Mutating a minibinder against YkqA

The target is the gamma-glutamylcyclotransferase YkqA from Pseudomonadota.

Target sequence: MTADDLLHGEHFTYFAYGSCMNLASLSASLRCDAAPYFEGAARLDGYRLAFNYASLNEPVCCANIEPAAGAIVEGALYRLPMRMLDALERREGVHLGRYVRCAVEVRGTGRLRMHALTYRGAVTLDCEAAPSARYRDLLVRGLADAGVSAAYRDRTVAYMAGLRDRPPEMQ

Starting binder sequence: MTKLQREILEKAIKHAERLAELYEKHGIDKEPVQEFFARILVASLRGDEDELAIALEYLNDDPA

Predicted starting complex, target first:
Amino acid sequence: MTADDLLHGEHFTYFAYGSCMNLASLSASLRCDAAPYFEGAARLDGYRLAFNYASLNEPVCCANIEPAAGAIVEGALYRLPMRMLDALERREGVHLGRYVRCAVEVRGTGRLRMHALTYRGAVTLDCEAAPSARYRDLLVRGLADAGVSAAYRDRTVAYMAGLRDRPPEMQ
Amino acid sequence: MTKLQREILEKAIKHAERLAELYEKHGIDKEPVQEFFARILVASLRGDEDELAIALEYLNDDPA
């Protein structure tokens, strides 16, 4: 299944794992309250959360996901109307080649498996670095908004705290 | 051009230049960035405020 296959109906299913889990932040980008479209927490197996996408503004990183056997990512699942796709993809920088569409299989509420659109960084750094305080705060609030497990939240917060402040490739 | 429009244009151009440099370093096709830059320039020449605001949204630094 390709990501384009997910974009043929009146709605599409979107899995967010970074700042887009933050309901207020996503709503601002969509210029519409996203809460009615939130479907709950979801789990993506076989990927890990990484901070290896270079920020445009600062020597820091934004969130990304990478294939990783045995790892998991938890995040927010939304069922968005197709009219919101352009605004979402402007935030993701799709037309600039920043993040690219990716089709994944997630487990939602009640262990229901479904295909979802997500986004992965197209050009990534070899090493990871901490996000900015602003991006981290968006993500931490987003973990709460998404309703991820306490274990995942705690692990993610600890992971970010252990990252270096500056990517070596940007030094 | 208003002060706000100039600030939007300058930010968009700066980000496009940074992306093109990054893609060139990594041997990645920079055509999407070049097209974006051309779009910014055309919008600027036409005084198209709505198109400039849309172009700037692509450079929001809160992805994923």

Every structure and effect described here comes from a computer prediction of the complex, not from measurement.

Mutant 1. F36Q is predicted to impair binding relative to the starting design, which is the first baseline. F36, in the binder's second helix, rests against target L96, whereas glutamine finds no lasting partner. A polar amide is probably a poor cover for that leucine. Farther away, binder E57 loses its salt bridges to target R31 and R90.

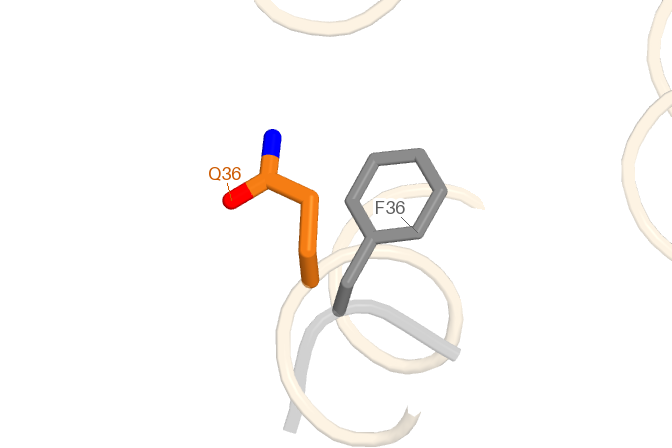
F36Q, with the old binder laid onto the new pose, the old side chain in gray and the new in orange; target residues, blue in close-ups, are too distant to appear here. Dashes in these pictures mark polar contacts in a single prediction; the discussion ignores those that don't recur across predictions.

Mutant 2. H15T/Y23E/P32H/E57K scores far below the baseline. The mutations span all three helices. In the baseline, binder H15 hydrogen-bonds to target N57, Y23 to the target backbone at L96, G97 and R98, and P32 lies against target L96. E57K also puts a positive charge where an acid pairs with target R31 and R90. Repulsion is plausible, but the mutant cannot be placed reliably on the target, and no single mutation can be blamed.

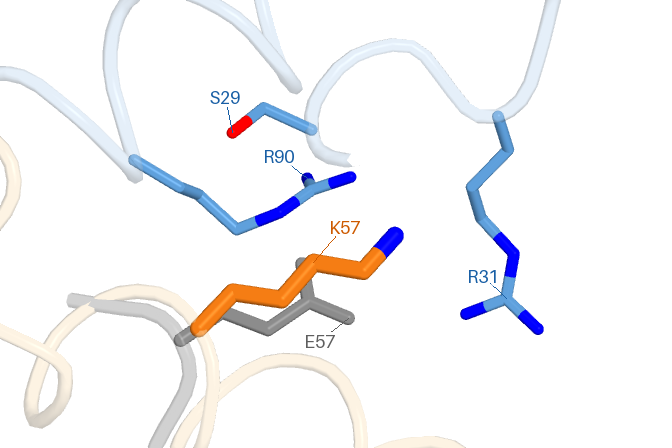
E57K, with the mutant laid onto the earlier design's pose, beside target S29, R31 and R90.

Mutant 3. With Y58V, predicted affinity is lower. The tyrosine, in the binder's third helix, lies against target R90, H95 and L96 and hydrogen-bonds to H95. Valine only grazes this surface, and binder E57 loses its salt bridge to target R90. In this background, the short, branched side chain seems unable to replace the ring's reach.

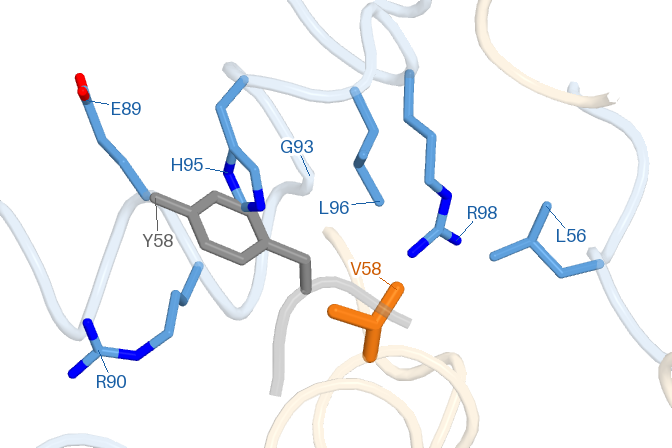
Y58V among target L56, R90, H95, L96 and R98.

Mutant 4. Y58N/D62L comes out behind in the prediction. Binder N58 keeps a hydrogen bond to target H95 but gives up the ring's packing against R90 and L96. In the binder's tail, L62 retains the backbone hydrogen bonds to target S19 and R91, but it can only lean on R134, where aspartate forms a salt bridge. Either loss could account for the result.

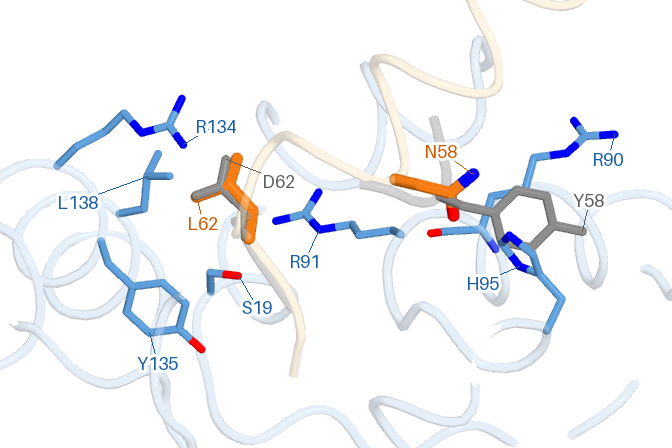
D62L and Y58N with target S19, R90, R91, H95, R134 and L138.

Mutant 5. F37Y is predicted to improve binding. Phenylalanine at this second-helix position has no persistent contact with the target, while tyrosine reaches target L96. The mutation adds only a hydroxyl, and may help by extending the binder's cover over that leucine while preserving the aromatic ring. F37Y is carried into the new baseline.

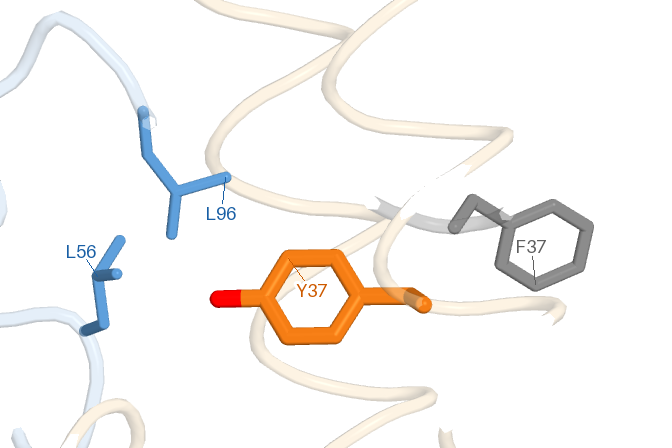
F37Y near target L56 and L96.

Mutant 6. K11E/E57K/Y58F/D61R falls far behind the baseline in the prediction. Two binder acids that pair with arginines become positive: E57, facing target R31 and R90, and D61, facing target R98. Binder K11, which only brushes target N57, also reverses charge, and binder Y58 loses its hydroxyl. Charge mismatch is a reasonable suspect, but the modelled complex is too uncertain to reveal new contacts.

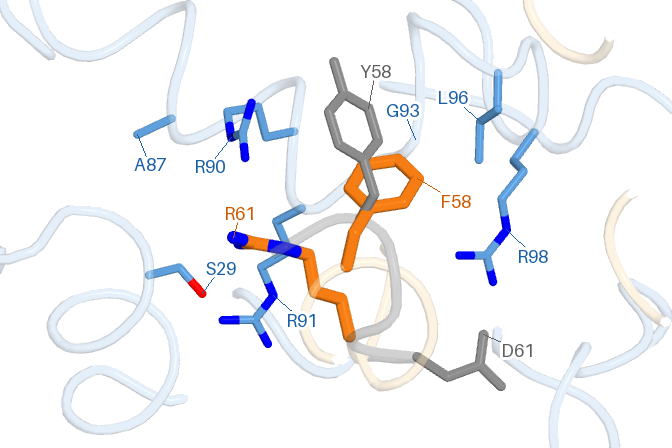
D61R and Y58F with target R90, R91, L96 and R98.

Mutant 7. R18Y/D61G scores below the baseline. In the first helix, binder Y18 still touches target L56 but lacks arginine's hydrogen bond to its backbone. Glycine removes the tail aspartate's hydrogen bonds to target S55 and L56 and its salt bridge to R98, and may loosen the chain. Extra packing on target L96 by binder Y23 and V33 apparently does not compensate.

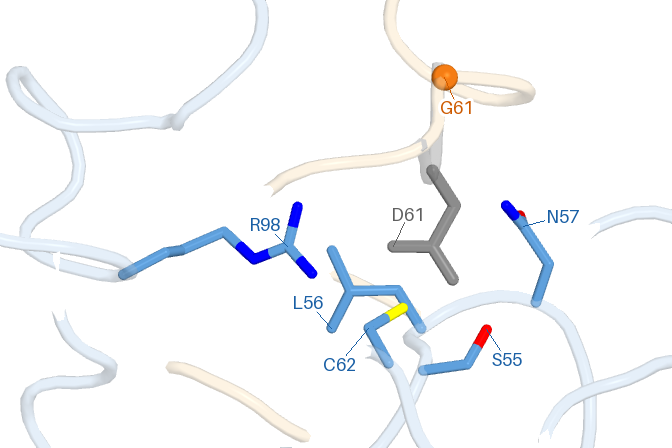
D61G beside target S55, L56, N57, C62 and R98.

Mutant 8. Y58A is predicted to impair binding. The baseline tyrosine sits against target R90 and L96, and alanine holds neither contact here. Although binder L19 picks up a contact with target L96, removing the ring probably leaves this patch less well filled when the rest of the sequence is unchanged.

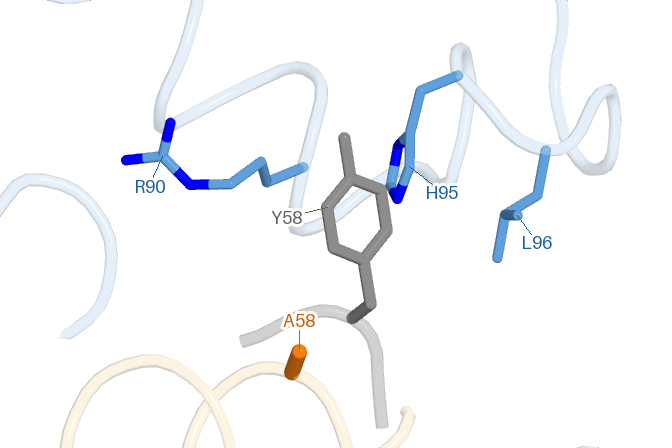
Y58A facing target R90, H95 and L96.

Mutant 9. For V33A/A64L, predicted affinity is much lower. Binder V33 only skims target L96, but the terminal A64 nestles against target Y17, A63 and Y99, with backbone hydrogen bonds to target G18 and E92. Leucine may be too large for that recess. This remains a guess, since no reliable arrangement emerges and V33A could also disturb the binder's own packing.

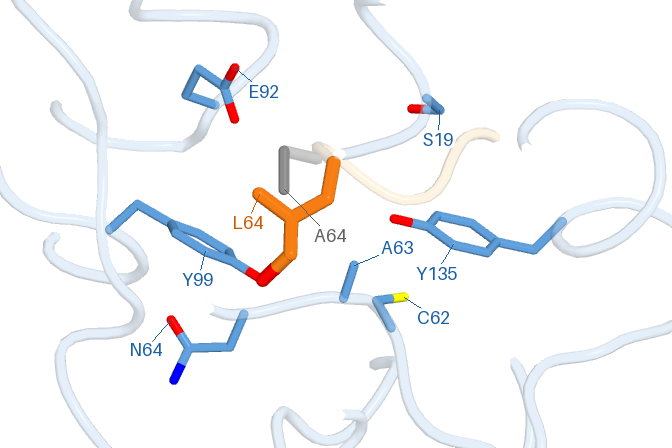
A64L among target S19, A63, E92, Y99 and Y135.

Mutant 10. K14N comes out behind in the prediction. This first-helix lysine makes only glancing contact with target L56, and asparagine makes none that persists. The contacts do little to explain the drop, although asparagine's weaker preference for helices could contribute.

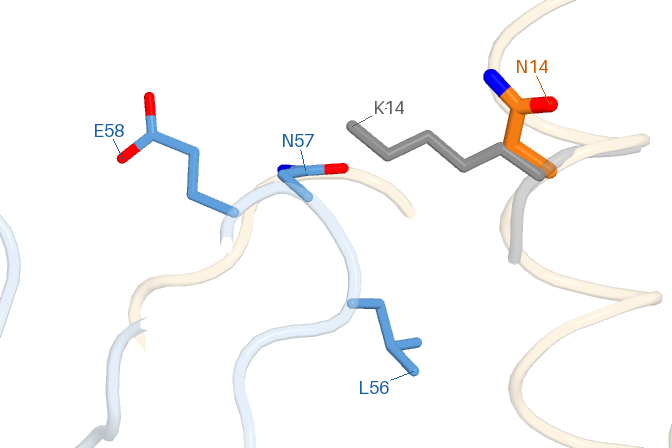
K14N near target L56, N57 and E58.

Mutant 11. H15Q/Y58A scores above the baseline. Binder Q15 keeps the hydrogen bond to target N57. This time A58 touches target H95 and L96, and its backbone hydrogen-bonds to target R98. Binder P32, I54 and L59 gain contacts with target L96, R90 and L56, respectively, suggesting a closer fit. Y58A alone scores below the same baseline, so H15Q makes the difference when alanine is present, though its effect alongside tyrosine is untested. Both mutations are carried forward.

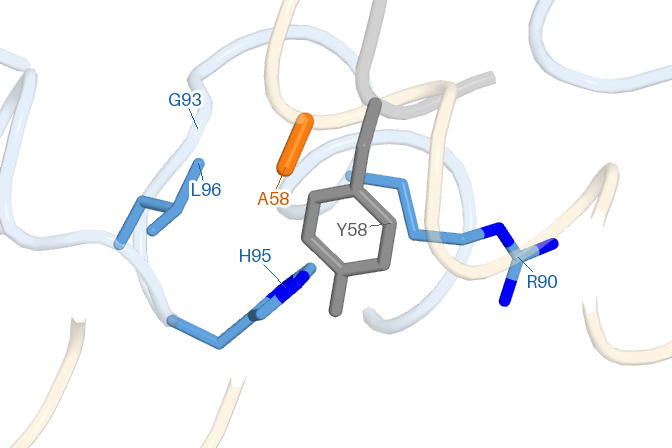
Y58A with target R90, G93, H95 and L96.

Mutant 12. P63E is predicted to impair binding severely. The tail proline fits against target C62 and Y99, with backbone hydrogen bonds to target S19 and Y135. Glutamate gains a salt bridge to target R98 but loses the C62 and S19 contacts, and packing is also lost along the binder's helices. Proline's rigid ring probably shapes the tail in a way that a new charge pair cannot replace.

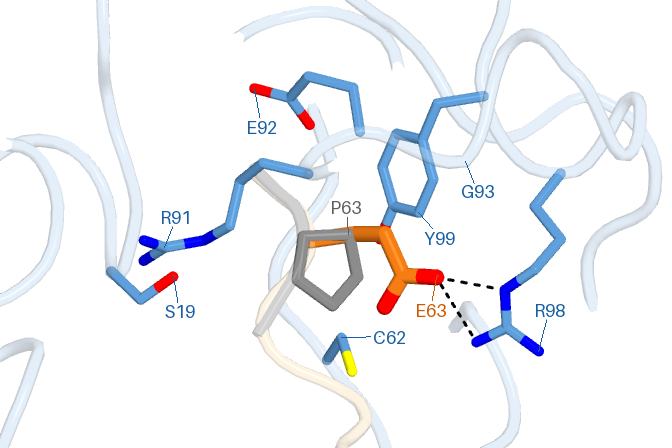
P63E among target S19, C62, E92, R98 and Y99.

Mutant 13. Y23F/I28L/Q34R/F36Y scores far below the baseline. Without its hydroxyl, binder F23 touches target L96 but cannot hydrogen-bond to the backbone of L96, G97 and R98. Elsewhere in the binder, L28 remains peripheral, R34 has no stable target partner, and Y36 keeps target L96 while adding H95. The missing hydroxyl is the most evident explanation, although it is not tested alone.

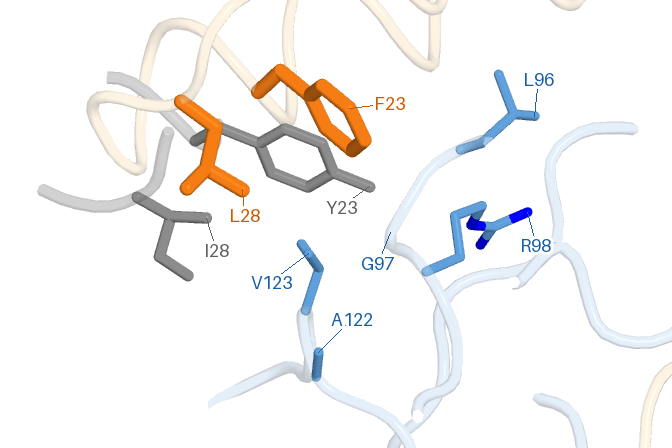
Y23F and I28L beside target L96, G97, R98, A122 and V123.

Mutant 14. I54L/N60A leaves predicted affinity about the same, and the baseline is retained. In the third helix, leucine meets target R90 as isoleucine does. At the start of the tail, alanine loses asparagine's contacts with target R91 but keeps the backbone hydrogen bond to R98. New backbone bonds from binder L59 and D61 to target R98 and R134 may offset the loss.

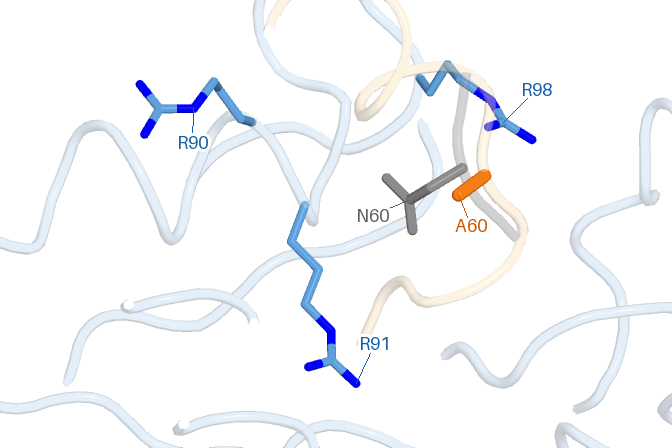
N60A with target R90, R91 and R98.

Mutant 15. With L19Q/F36L/E57D/D61A, predicted affinity is far lower. Binder L19 spans target L56, L96 and R98, whereas glutamine reaches only L56. Binder L36 still touches target L96, but the shorter acid D57 pairs with target R31 alone, losing R90. Binder A61 gives up hydrogen bonds to target S55 and N57 and rests on R91. Several nonpolar and polar losses may be adding up.

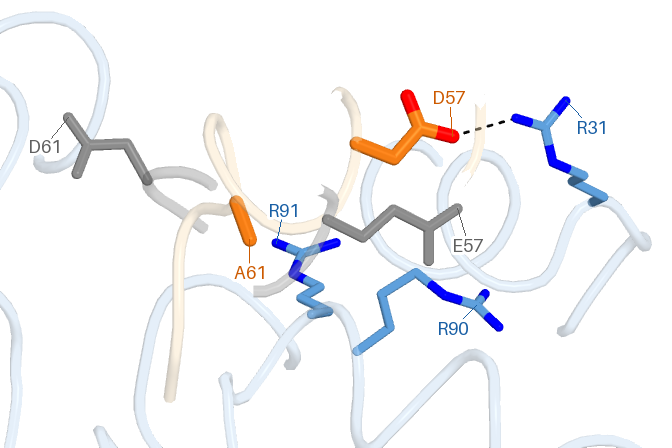
D61A and E57D, with the old binder laid onto the new pose, near target R31, R90 and R91.

Mutant 16. K14R scores level with the baseline and is not kept. Neither side chain makes a lasting target contact. Both are long, positive and comfortable in a helix, which may be why this exchange is tolerated while asparagine scores lower in an earlier background.

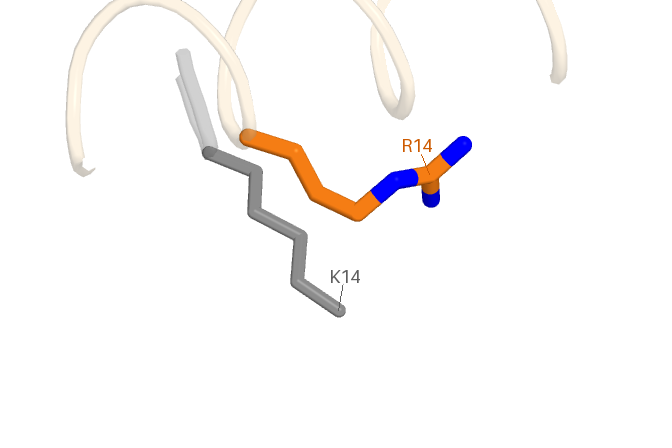
K14R, with no target residue near enough to draw.

Mutant 17. Q15F/D61H comes out roughly even in the prediction, so the baseline stands. Binder F15 trades the hydrogen bond to target N57 for packing against L56 and R98. Binder H61 leaves target S55 and N57 to lie against Y53, E92, R98 and Y99, hydrogen-bonding to R98 and the E92 backbone. Gains and losses appear to balance, suggesting that position 61 need not be acidic.

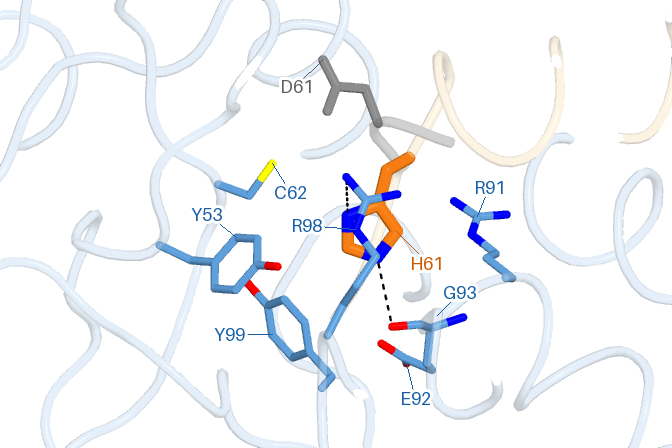
D61H among target Y53, E92, R98 and Y99.

Mutant 18. P32F is predicted to impair binding greatly. Proline in the second helix contacts target L96, and phenylalanine adds H95. However, binder L22 loses target V123, Y23 loses its hydrogen bond to the target R98 backbone, and N60 no longer rests on target R91. The bulky ring may push other parts of the binder out of position.

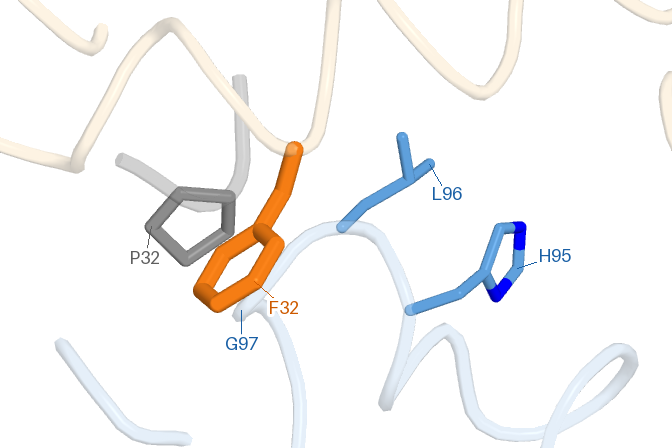
P32F beside target H95, L96 and G97.

Mutant 19. L4E/R18M/L22Q/I54L comes out ahead in the prediction, and all four mutations are kept. Binder position 4 has no persistent target contact before or after, and M18 loses arginine's hydrogen bond to the target L56 backbone. Binder Q22 and L54 preserve the contacts with target V123 and R90. The contacts do not explain the gain. L4E and R18M make the binder more negative, which might suit this arginine-rich site, but neither is tested alone.

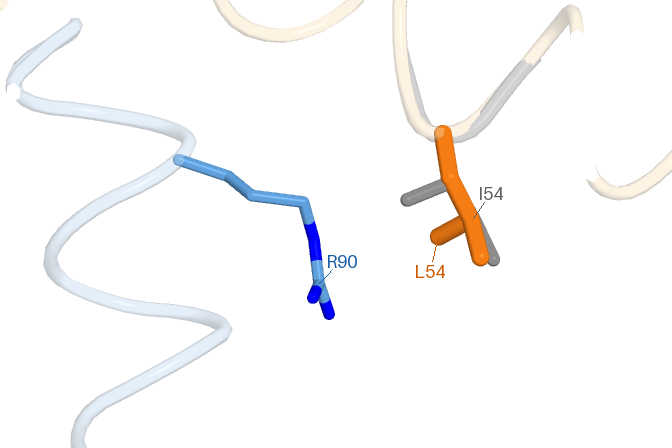
I54L against target R90.

Mutant 19 is the best design overall. It carries L4E/H15Q/R18M/L22Q/F37Y/I54L/Y58A, scores far above the starting design and has a confidently predicted interface.

Final binder sequence: MTKEQREILEKAIKQAEMLAEQYEKHGIDKEPVQEFYARILVASLRGDEDELALALEALNDDPA

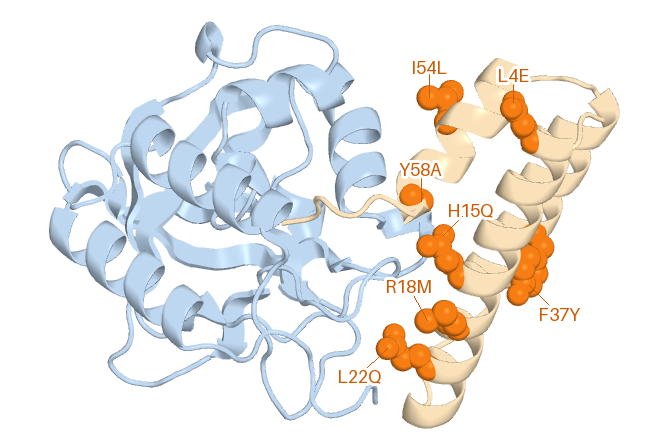
The whole final complex, with the target in pale blue, the binder in pale orange and side chains that differ from the start as orange spheres.

The predictions favor a binder that surrounds target L96 and L56 with nonpolar side chains. Binder L19, P32, F36, A58 and L59 supply this surface, with a compact residue preferred at 32 and a hydrophobic one at 36. Tyrosine at 37 is predicted to help, although its contact with target L96 does not persist in the final model. Alanine at 58 is favored in the company of Q15, which hydrogen-bonds to target N57.

Around that patch, the favored designs keep binder Y23, whose hydroxyl can reach the target backbone from L96 to R98, and binder E57, which pairs with target R31 and R90. In the tail, D62 pairs with target R134, while rigid P63 and small A64 fit against target Y99, and all three make backbone hydrogen bonds. Support for Y23, E57, D62 and A64 comes from contacts and combined mutations, so their individual weight is less certain. Binder positions 54, 60 and 61 allow some variation.

The predictions argue against positive charge at binder position 57, a bulky ring at 32, glutamine at 36, asparagine at 14, glutamate at 63, shrinking Y58 on its own and, more tentatively, enlarging A64. As P32F and P63E show, a new local contact can come with much lower predicted affinity when contacts elsewhere are lost.